# Designing a nanobody against a Paenibacillus IDEAL domain-containing protein

The target is an IDEAL domain-containing protein from Paenibacillus.

Target sequence: MGKMNVSNDMMLSLFAEMVWDEALRKYREQYLYKEIDLALAKGDEESFLALTTELRSLYTHGNNRSSEA

Starting nanobody, numbered sequentially rather than by an antibody scheme: QVQLVESGGGLVQAGGSLRLACIASGRIVSIKIMAWFRQAPGKEREFVAAIWIDSGRTYYGESVKGRFTISRDNAKNTVYLQMNRLKPEDTAVYFCAALAIYLGDDGRIGVDLFWGQGTQVTVSS

Predicted complex (target, then binder):
């Protein structure tokens, strides 16, 4: 990484947090698609609708992107 | 952001066939799933069929297996429901649904389940 001053260390920490939040979102999205497939295989409309609503929430203002409170 | 328009509904005699179409339009990034649901008067909505757009994998409700076939035309953002050996029990409003990634008015990408307004299918005995 090279030598960093205090300001650069803070920027690297913020960048790492942004990378983690994106990875978490992609993981949850992949998980939801797998669950949607299972719901369709069973003809489970209630689960299908609930899972698609949860998927929608991943794309709204940080609902599932919290890296820390 | 995404509109679905159903067509192909109508009146048909028992034992007959109909083909429904659902065309998606709007600010679509990609469509993941298209599906058909139906609702008869006074009854709960029922799952009919679904197709994953990328893979072509299909699923069917138990009451329609072997009689209905869902298919896609990705070039036209269209899915079809071929309904054969129709029964009076198939009488319902048929709704198209699509799980789609779309481009919002704010320029951000969203995902949601979009619904058509439905098309009436009536099977006379």
């Amino acid at each position: 990484m090279g030598k960093m001053n205090v300001s650069n260390d803070m920027m690297l920490s913020l960048f790492a947090e942004m990378v983690w939040d994106e990875a978490l979102r992609k993981y949850r999205e992949q998980y939801l698609y797998k669950e949607i497939d299972l719901a369709l295989a069973k003809g489970d409309e209630e689960s299908f609708l609930a899972l698609t609503t949860e998927l929608r929430s991943l794309y709204t203002h940080g609902n599932n992107r919290s890296s820390e409170a | 952001q995404v509109q679905l328009v159903e067509s192909g509904g109508g009146l048909v005699q028992a034992g007959g066939s109909l083909r429904l179409a659902c065309i998606a339009s709007g600010r679509i990034v990609s469509i993941k799933i298209m599906a058909w649901f139906r609702q008869a008067p006074g009854k709960e909505r029922e799952f009919v069929a679904a197709i994953w757009i990328d893979s072509g994998r299909t699923y069917y409700g138990e009451s329609v297996k072997g009689r209905f076939t869902i298919s896609r035309d990705n070039a036209k953002n269209t899915v079809y429901l071929q309904m054969n050996r129709l029964k009076p029990e198939d009488t319902a409003v048929y709704f198209c649904a699509a799980l789609a990634i779309y481009l919002g008015d704010d320029g951000r990408i969203g995902v949601d389940l979009f619904w058509g307004q439905g098309t009436q299918v009536t099977v006379s005995s």

Every structure and every effect on binding described here is computed, not measured.

1. What does L99F do to the nanobody, whose CDR3 residue Leu99 rests against the target's Thr52 and Leu55? It is predicted to weaken binding greatly, and the starting design stands. The variant cannot be placed reliably on the target, so there are no new contacts to read. A rigid aromatic ring may be too bulky for the space that leucine fills.

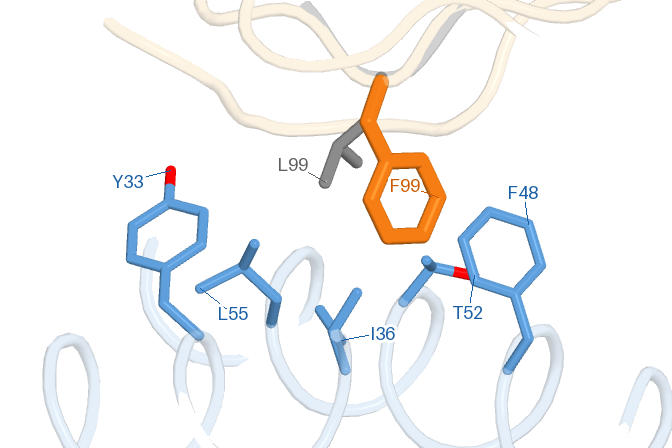
L99F laid onto the earlier design's pose, with the old side chain in gray, the new one in orange, and target residues Tyr33, Ile36, Phe48, Thr52 and Leu55 in blue. Here and below, any dashes link polar atoms that lie close in one sampled model; only those that persist from model to model count as bonds in the text.

2. Ile33 in CDR1 touches the target's Leu40, so what follows when I33V shortens it by one carbon? Predicted binding is improved, and this becomes the best design so far. Val33 keeps the contact with Leu40, which the binder's Trp52 now reaches too. The smaller side chain probably lets its neighbors settle more closely around that leucine.

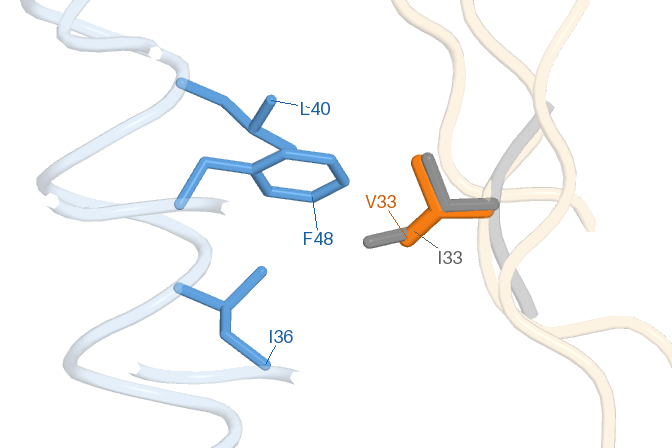
I33V with target residues Ile36, Leu40 and Phe48.

3. The binder's Tyr59, in CDR2, hydrogen-bonds to the target's Asp37 and lies against that residue, Leu40 and Ala41. How does Y59K fare? Predicted binding is sharply reduced, and tyrosine stays. No dependable pose emerges. Lysine could in principle pair with aspartate, but its flexible chain is probably a poor replacement for a ring that covers nonpolar surface while holding a hydroxyl in position.

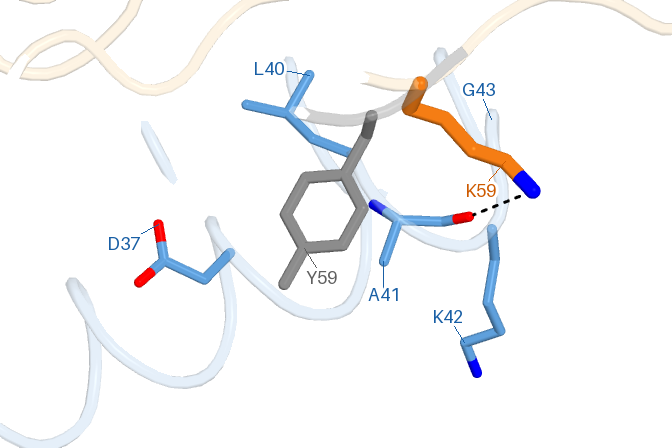
Y59K near target residues Asp37, Leu40 and Ala41.

4. What about Y59M, which offers the same Asp37, Leu40 and Ala41 patch of the target an uncharged, greasy side chain? This too is predicted to weaken binding greatly and is dropped. The binder's placement is again uncertain. Hydrophobicity alone seems insufficient, which suggests a need for tyrosine's ring, its hydrogen bond, or both.

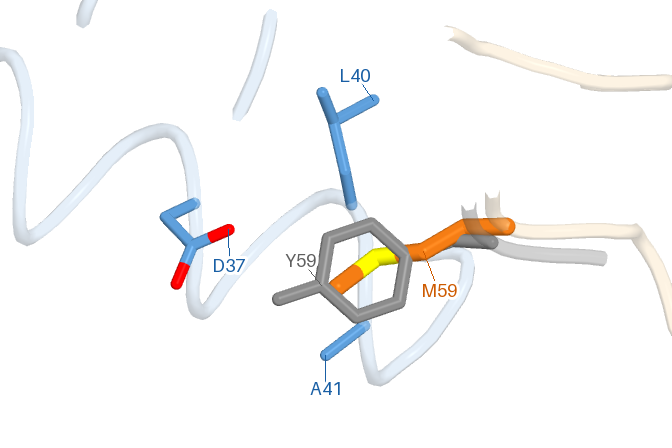
Y59M beside target residues Asp37, Leu40 and Ala41.

5. Asp112 in CDR3 sits against the target's Arg56 and forms a salt bridge with it. What is the effect of D112G? Predicted binding falls far below that of the best design so far, so aspartate is retained. The variant has no trustworthy pose. Glycine removes the charge partner of Arg56 and may also loosen the loop, and either could explain the loss.

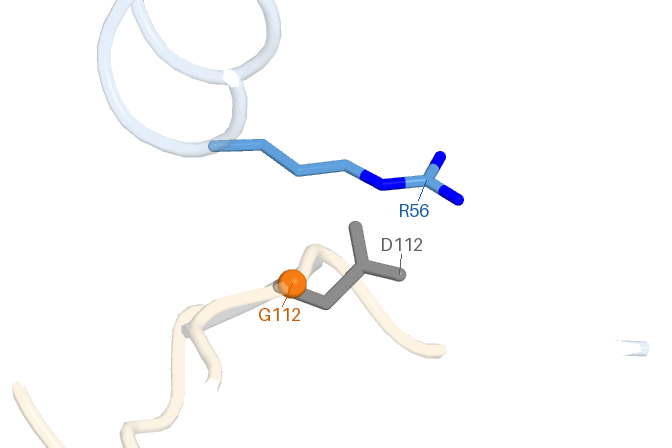
D112G with the target's Arg56.

6. Leu113 in CDR3 contacts the target's Phe48, so what happens when L113F makes it aromatic as well? The substitution is predicted to weaken binding and is not kept. The nanobody is modelled in a different pose, with Phe113 against the target's Asn8, Met11 and Leu12. That move suggests the larger ring fits poorly at the original site.

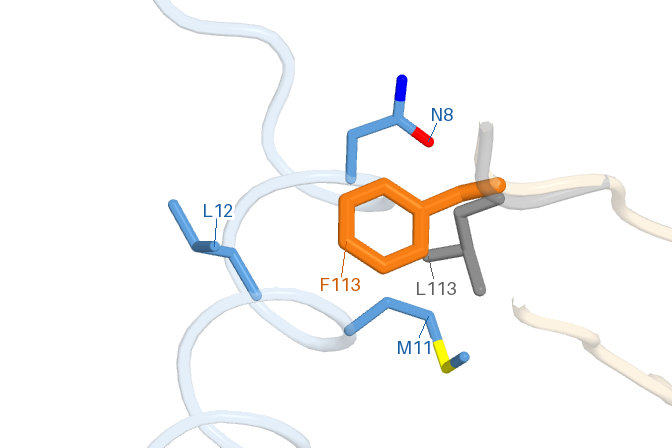
L113F with target residues Asn8, Met11 and Leu12, the earlier binder laid onto the variant's pose.

7. Asp54 in CDR2 has no lasting contact with the target. What comes of D54G? It is predicted to strengthen binding, and it joins I33V in the best design so far. Gly54 has no steady partner either, so contacts do not explain the gain. Glycine may ease a turn in the loop, or the loss of a negative charge may suit a loop that faces the target's Asp37.

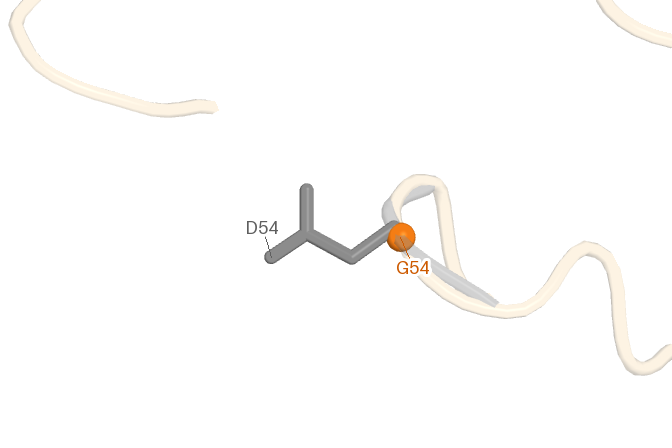
D54G, with no target residue close enough to be drawn.

8. The binder's Val33 touches the target's Leu40, and its Tyr59 engages the target's Asp37, Leu40 and Ala41. How does V33P+Y59R compare? Predicted binding is greatly reduced, and neither substitution is carried forward. No reliable pose is found. The earlier tyrosine replacements make Y59R a plausible cause, but proline could also distort CDR1, and this variant cannot separate the two.

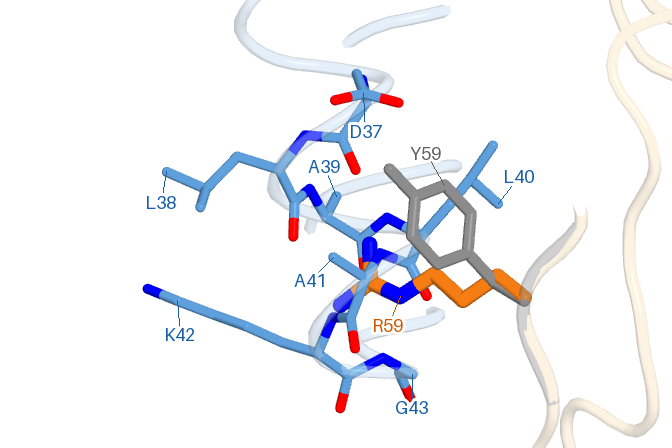
Y59R laid onto the earlier design's pose, near target residues including Asp37, Leu40 and Ala41.

9. In CDR3, Ile109 leans on the target's own Tyr59, while Val111 meets both that tyrosine and the target's Leu55. What does I109T+V111A bring? Predicted binding is improved, and both substitutions enter the best design so far. Thr109 only grazes the tyrosine, Ala111 keeps valine's partners, and the binder's Ile101 now reaches the tyrosine as well. Smaller side chains may let the loop sit closer to the helix, though neither substitution can be credited alone.

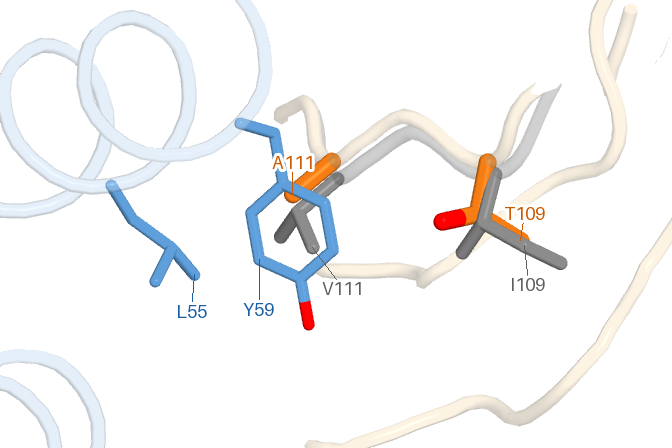
I109T+V111A with target residues Leu55 and Tyr59.

10. With the binder's Thr109 just brushing the target's Tyr59, what does T109P do? Predicted binding is essentially unchanged, so threonine remains. Pro109 makes fuller contact with the tyrosine, yet this brings no clear benefit. The loop apparently tolerates proline's constrained backbone, and packing from this position seems to count for little.

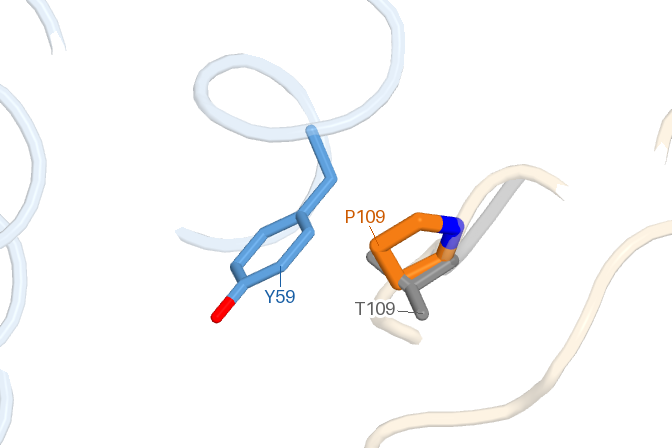
T109P beside the target's Tyr59.

11. The binder's Leu99 still lies against the target's Thr52 and Leu55. How does L99F behave now that CDR3 has changed around it? Once more it is predicted to weaken binding greatly, and leucine stays. Phe99 keeps those partners and adds the target's Tyr33, but the binder's Val33 shifts from target Leu40 to Phe48, and its Ala111 loses target Leu55. The ring seems to make room for itself at the expense of the surrounding fit.

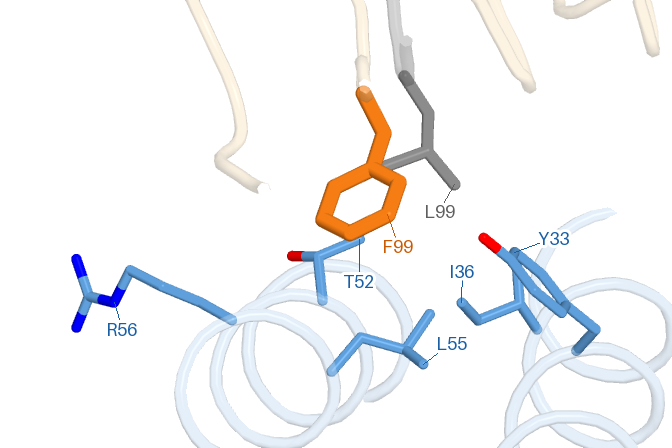
L99F among target residues Tyr33, Ile36, Thr52, Leu55 and Arg56.

12. What results from T109K+A111L, given that the binder's Thr109 skims the target's Tyr59 and its Ala111 touches target Leu55 and Tyr59? Predicted binding is reduced, and the pair is set aside. Lys109 forms a salt bridge with the target's Glu68, and Leu111 adds target Arg56 to alanine's partners, but the binder's Leu99 loses Leu55. The larger residue at 111 may displace Leu99, although a cost from the lysine cannot be excluded. New contacts do not guarantee a better interface.

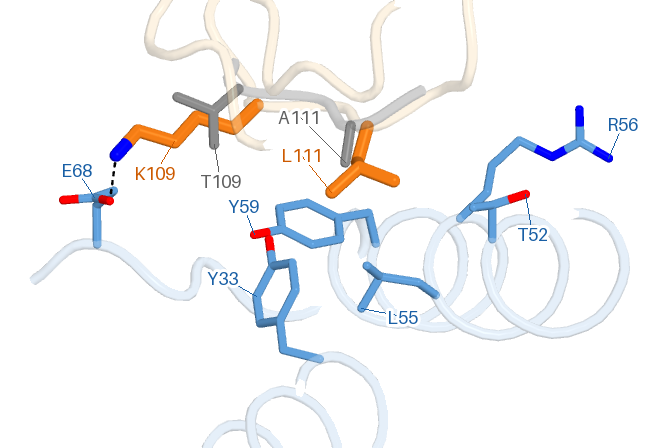
T109K+A111L with target residues including Leu55, Arg56, Tyr59 and Glu68.

13. What if L99I changes the branching of the binder's Leu99, the partner of target Thr52 and Leu55, without changing its size? Predicted binding stays about the same, and leucine is kept. Ile99 holds on to Thr52 and trades Leu55 for the target's Ile36 and Phe48. Set beside the phenylalanine results, this suggests that a medium aliphatic side chain matters more here than its exact partners.

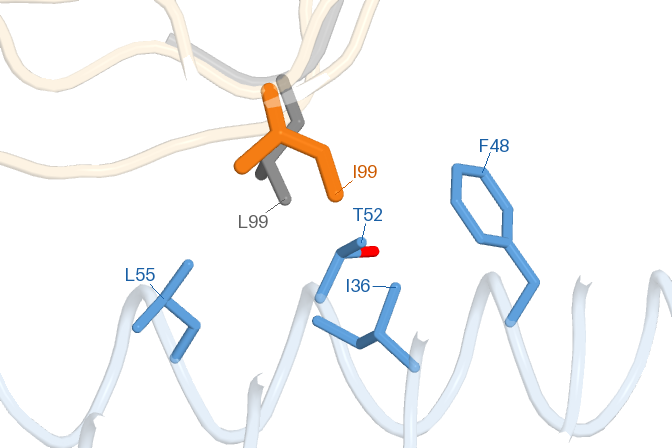
L99I among target residues Ile36, Phe48, Thr52 and Leu55.

14. Arg57 in CDR2 has no consistent partner on the target, so where does R57H lead? It leaves predicted binding about level and is not adopted. His57 makes only glancing contact with the target's Asp37. Neither side chain appears to contribute much from this spot at the edge of the interface.

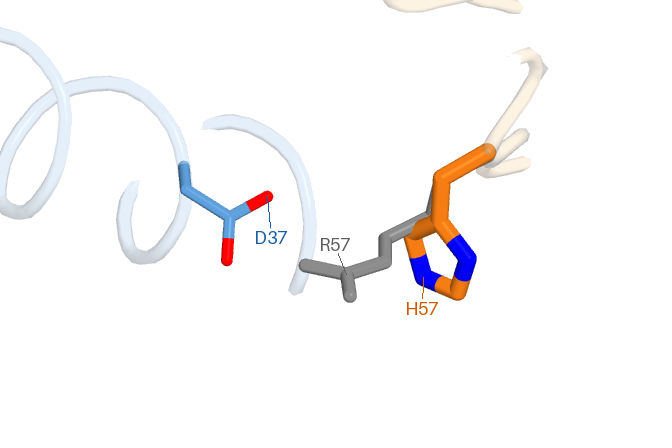
R57H near the target's Asp37.

15. Arg108 in CDR3 scarcely reaches Asn63, in a loop of the target. What does R108N change? Predicted binding is much as before, and arginine stays. Asn108 sits more fully against Asn63, but a contact between polar residues at the rim probably offers little over their contact with water.

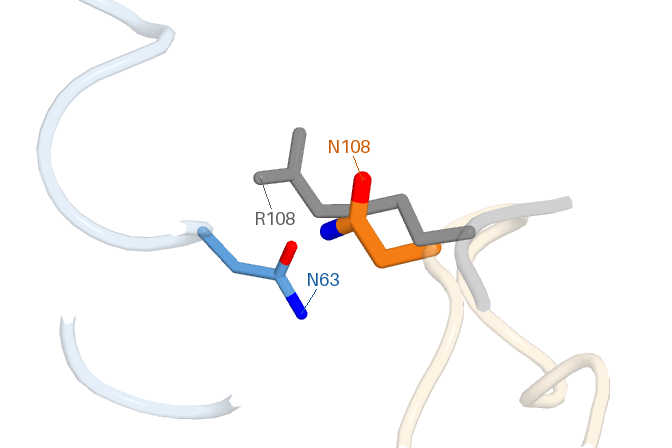
R108N beside the target's Asn63.

16. Lys32 in CDR1 lies along the target's Tyr33, and Ala111 in CDR3 meets the target's Leu55 and Tyr59. How does K32L+A111W turn out? The pair is predicted to weaken binding severely and is discarded. It yields no pose that can be trusted. Tryptophan plausibly overfills the space at 111, in line with the variant carrying leucine there, but the loss of Lys32 may contribute too.

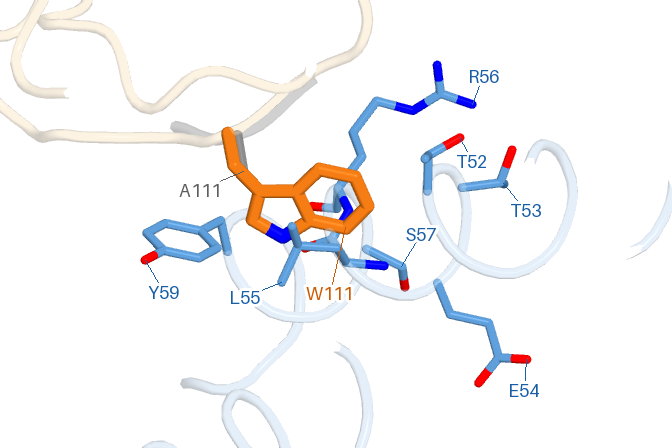
A111W laid onto the earlier design's pose, with target residues including Thr52, Leu55, Arg56 and Tyr59.

17. Trp52 in CDR2 covers the target's Tyr33, Ile36, Asp37 and Leu40 and hydrogen-bonds to Asp37, while the binder's Thr109 lightly touches target Tyr59. What does W52R+T109P do? Predicted binding is greatly reduced, and the variant is not kept. Arg52 retains Tyr33 and forms a salt bridge with Asp37 but loses Ile36 and Leu40, and the binder's Tyr59 gives up both its hydrogen bond and its packing with Asp37. Pro109 rests on the target's Tyr59. Since T109P alone is about neutral, W52R is the likely cause: the charge pair apparently cannot repay the lost packing and hydrogen bonds.

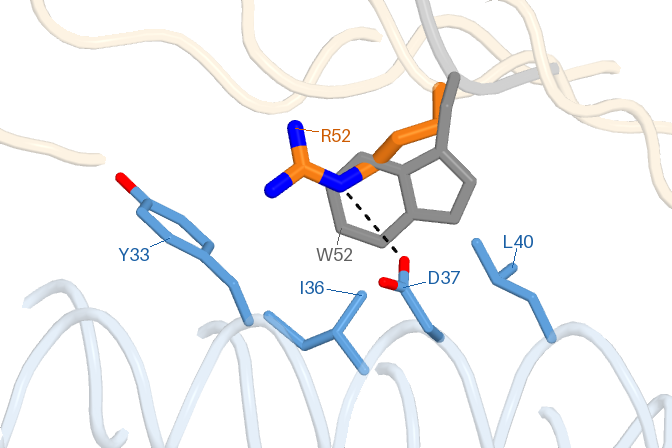
W52R with target residues Tyr33, Ile36, Asp37 and Leu40.

The best design overall is variant 9, which carries I33V+D54G+I109T+V111A. Its predicted binding is greatly improved over the starting nanobody, and its interface is modelled with moderate confidence.

Final sequence: QVQLVESGGGLVQAGGSLRLACIASGRIVSIKVMAWFRQAPGKEREFVAAIWIGSGRTYYGESVKGRFTISRDNAKNTVYLQMNRLKPEDTAVYFCAALAIYLGDDGRTGADLFWGQGTQVTVSS

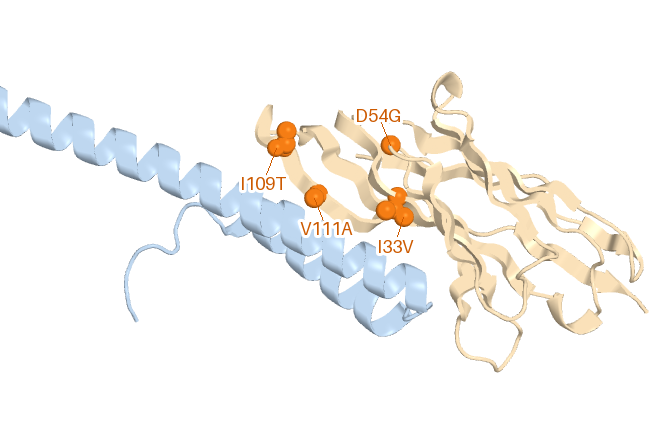
The whole final complex, with the target in pale blue, the binder in pale orange, and the side chains that differ from the start as orange spheres.

What, then, does this target want from a binder? The predictions favor snug nonpolar packing on its helices, with polar partners for its Asp37 and Arg56. In CDR2 they favor Trp52 and Tyr59, whose rings cover the target's Leu40 while hydrogen-bonding to its Asp37. In CDR3 they favor leucine or isoleucine at 99, aspartate at 112 opposite target Arg56, and leucine at 113 against target Phe48 and Thr52. The modelled framework also takes part, though no variant tests it: the binder's Phe37 meets target Glu45 and Phe48, its Arg45 pairs with Glu45, and its Phe47 and Ala50 touch target Leu40.

Around this core, the predictions favor small binder residues: valine at 33, glycine at 54, and alanine at 111 in company with threonine at 109. Positions 57, 108 and 109 tolerate the single substitutions tried. The predictions argue against phenylalanine at 99 or 113, against removing the acid at 112, and against exchanging the CDR2 aromatics for flexible chains, even ones whose charge complements the target's Asp37. Bulk at 111 also looks unfavorable, though that evidence comes only from paired substitutions.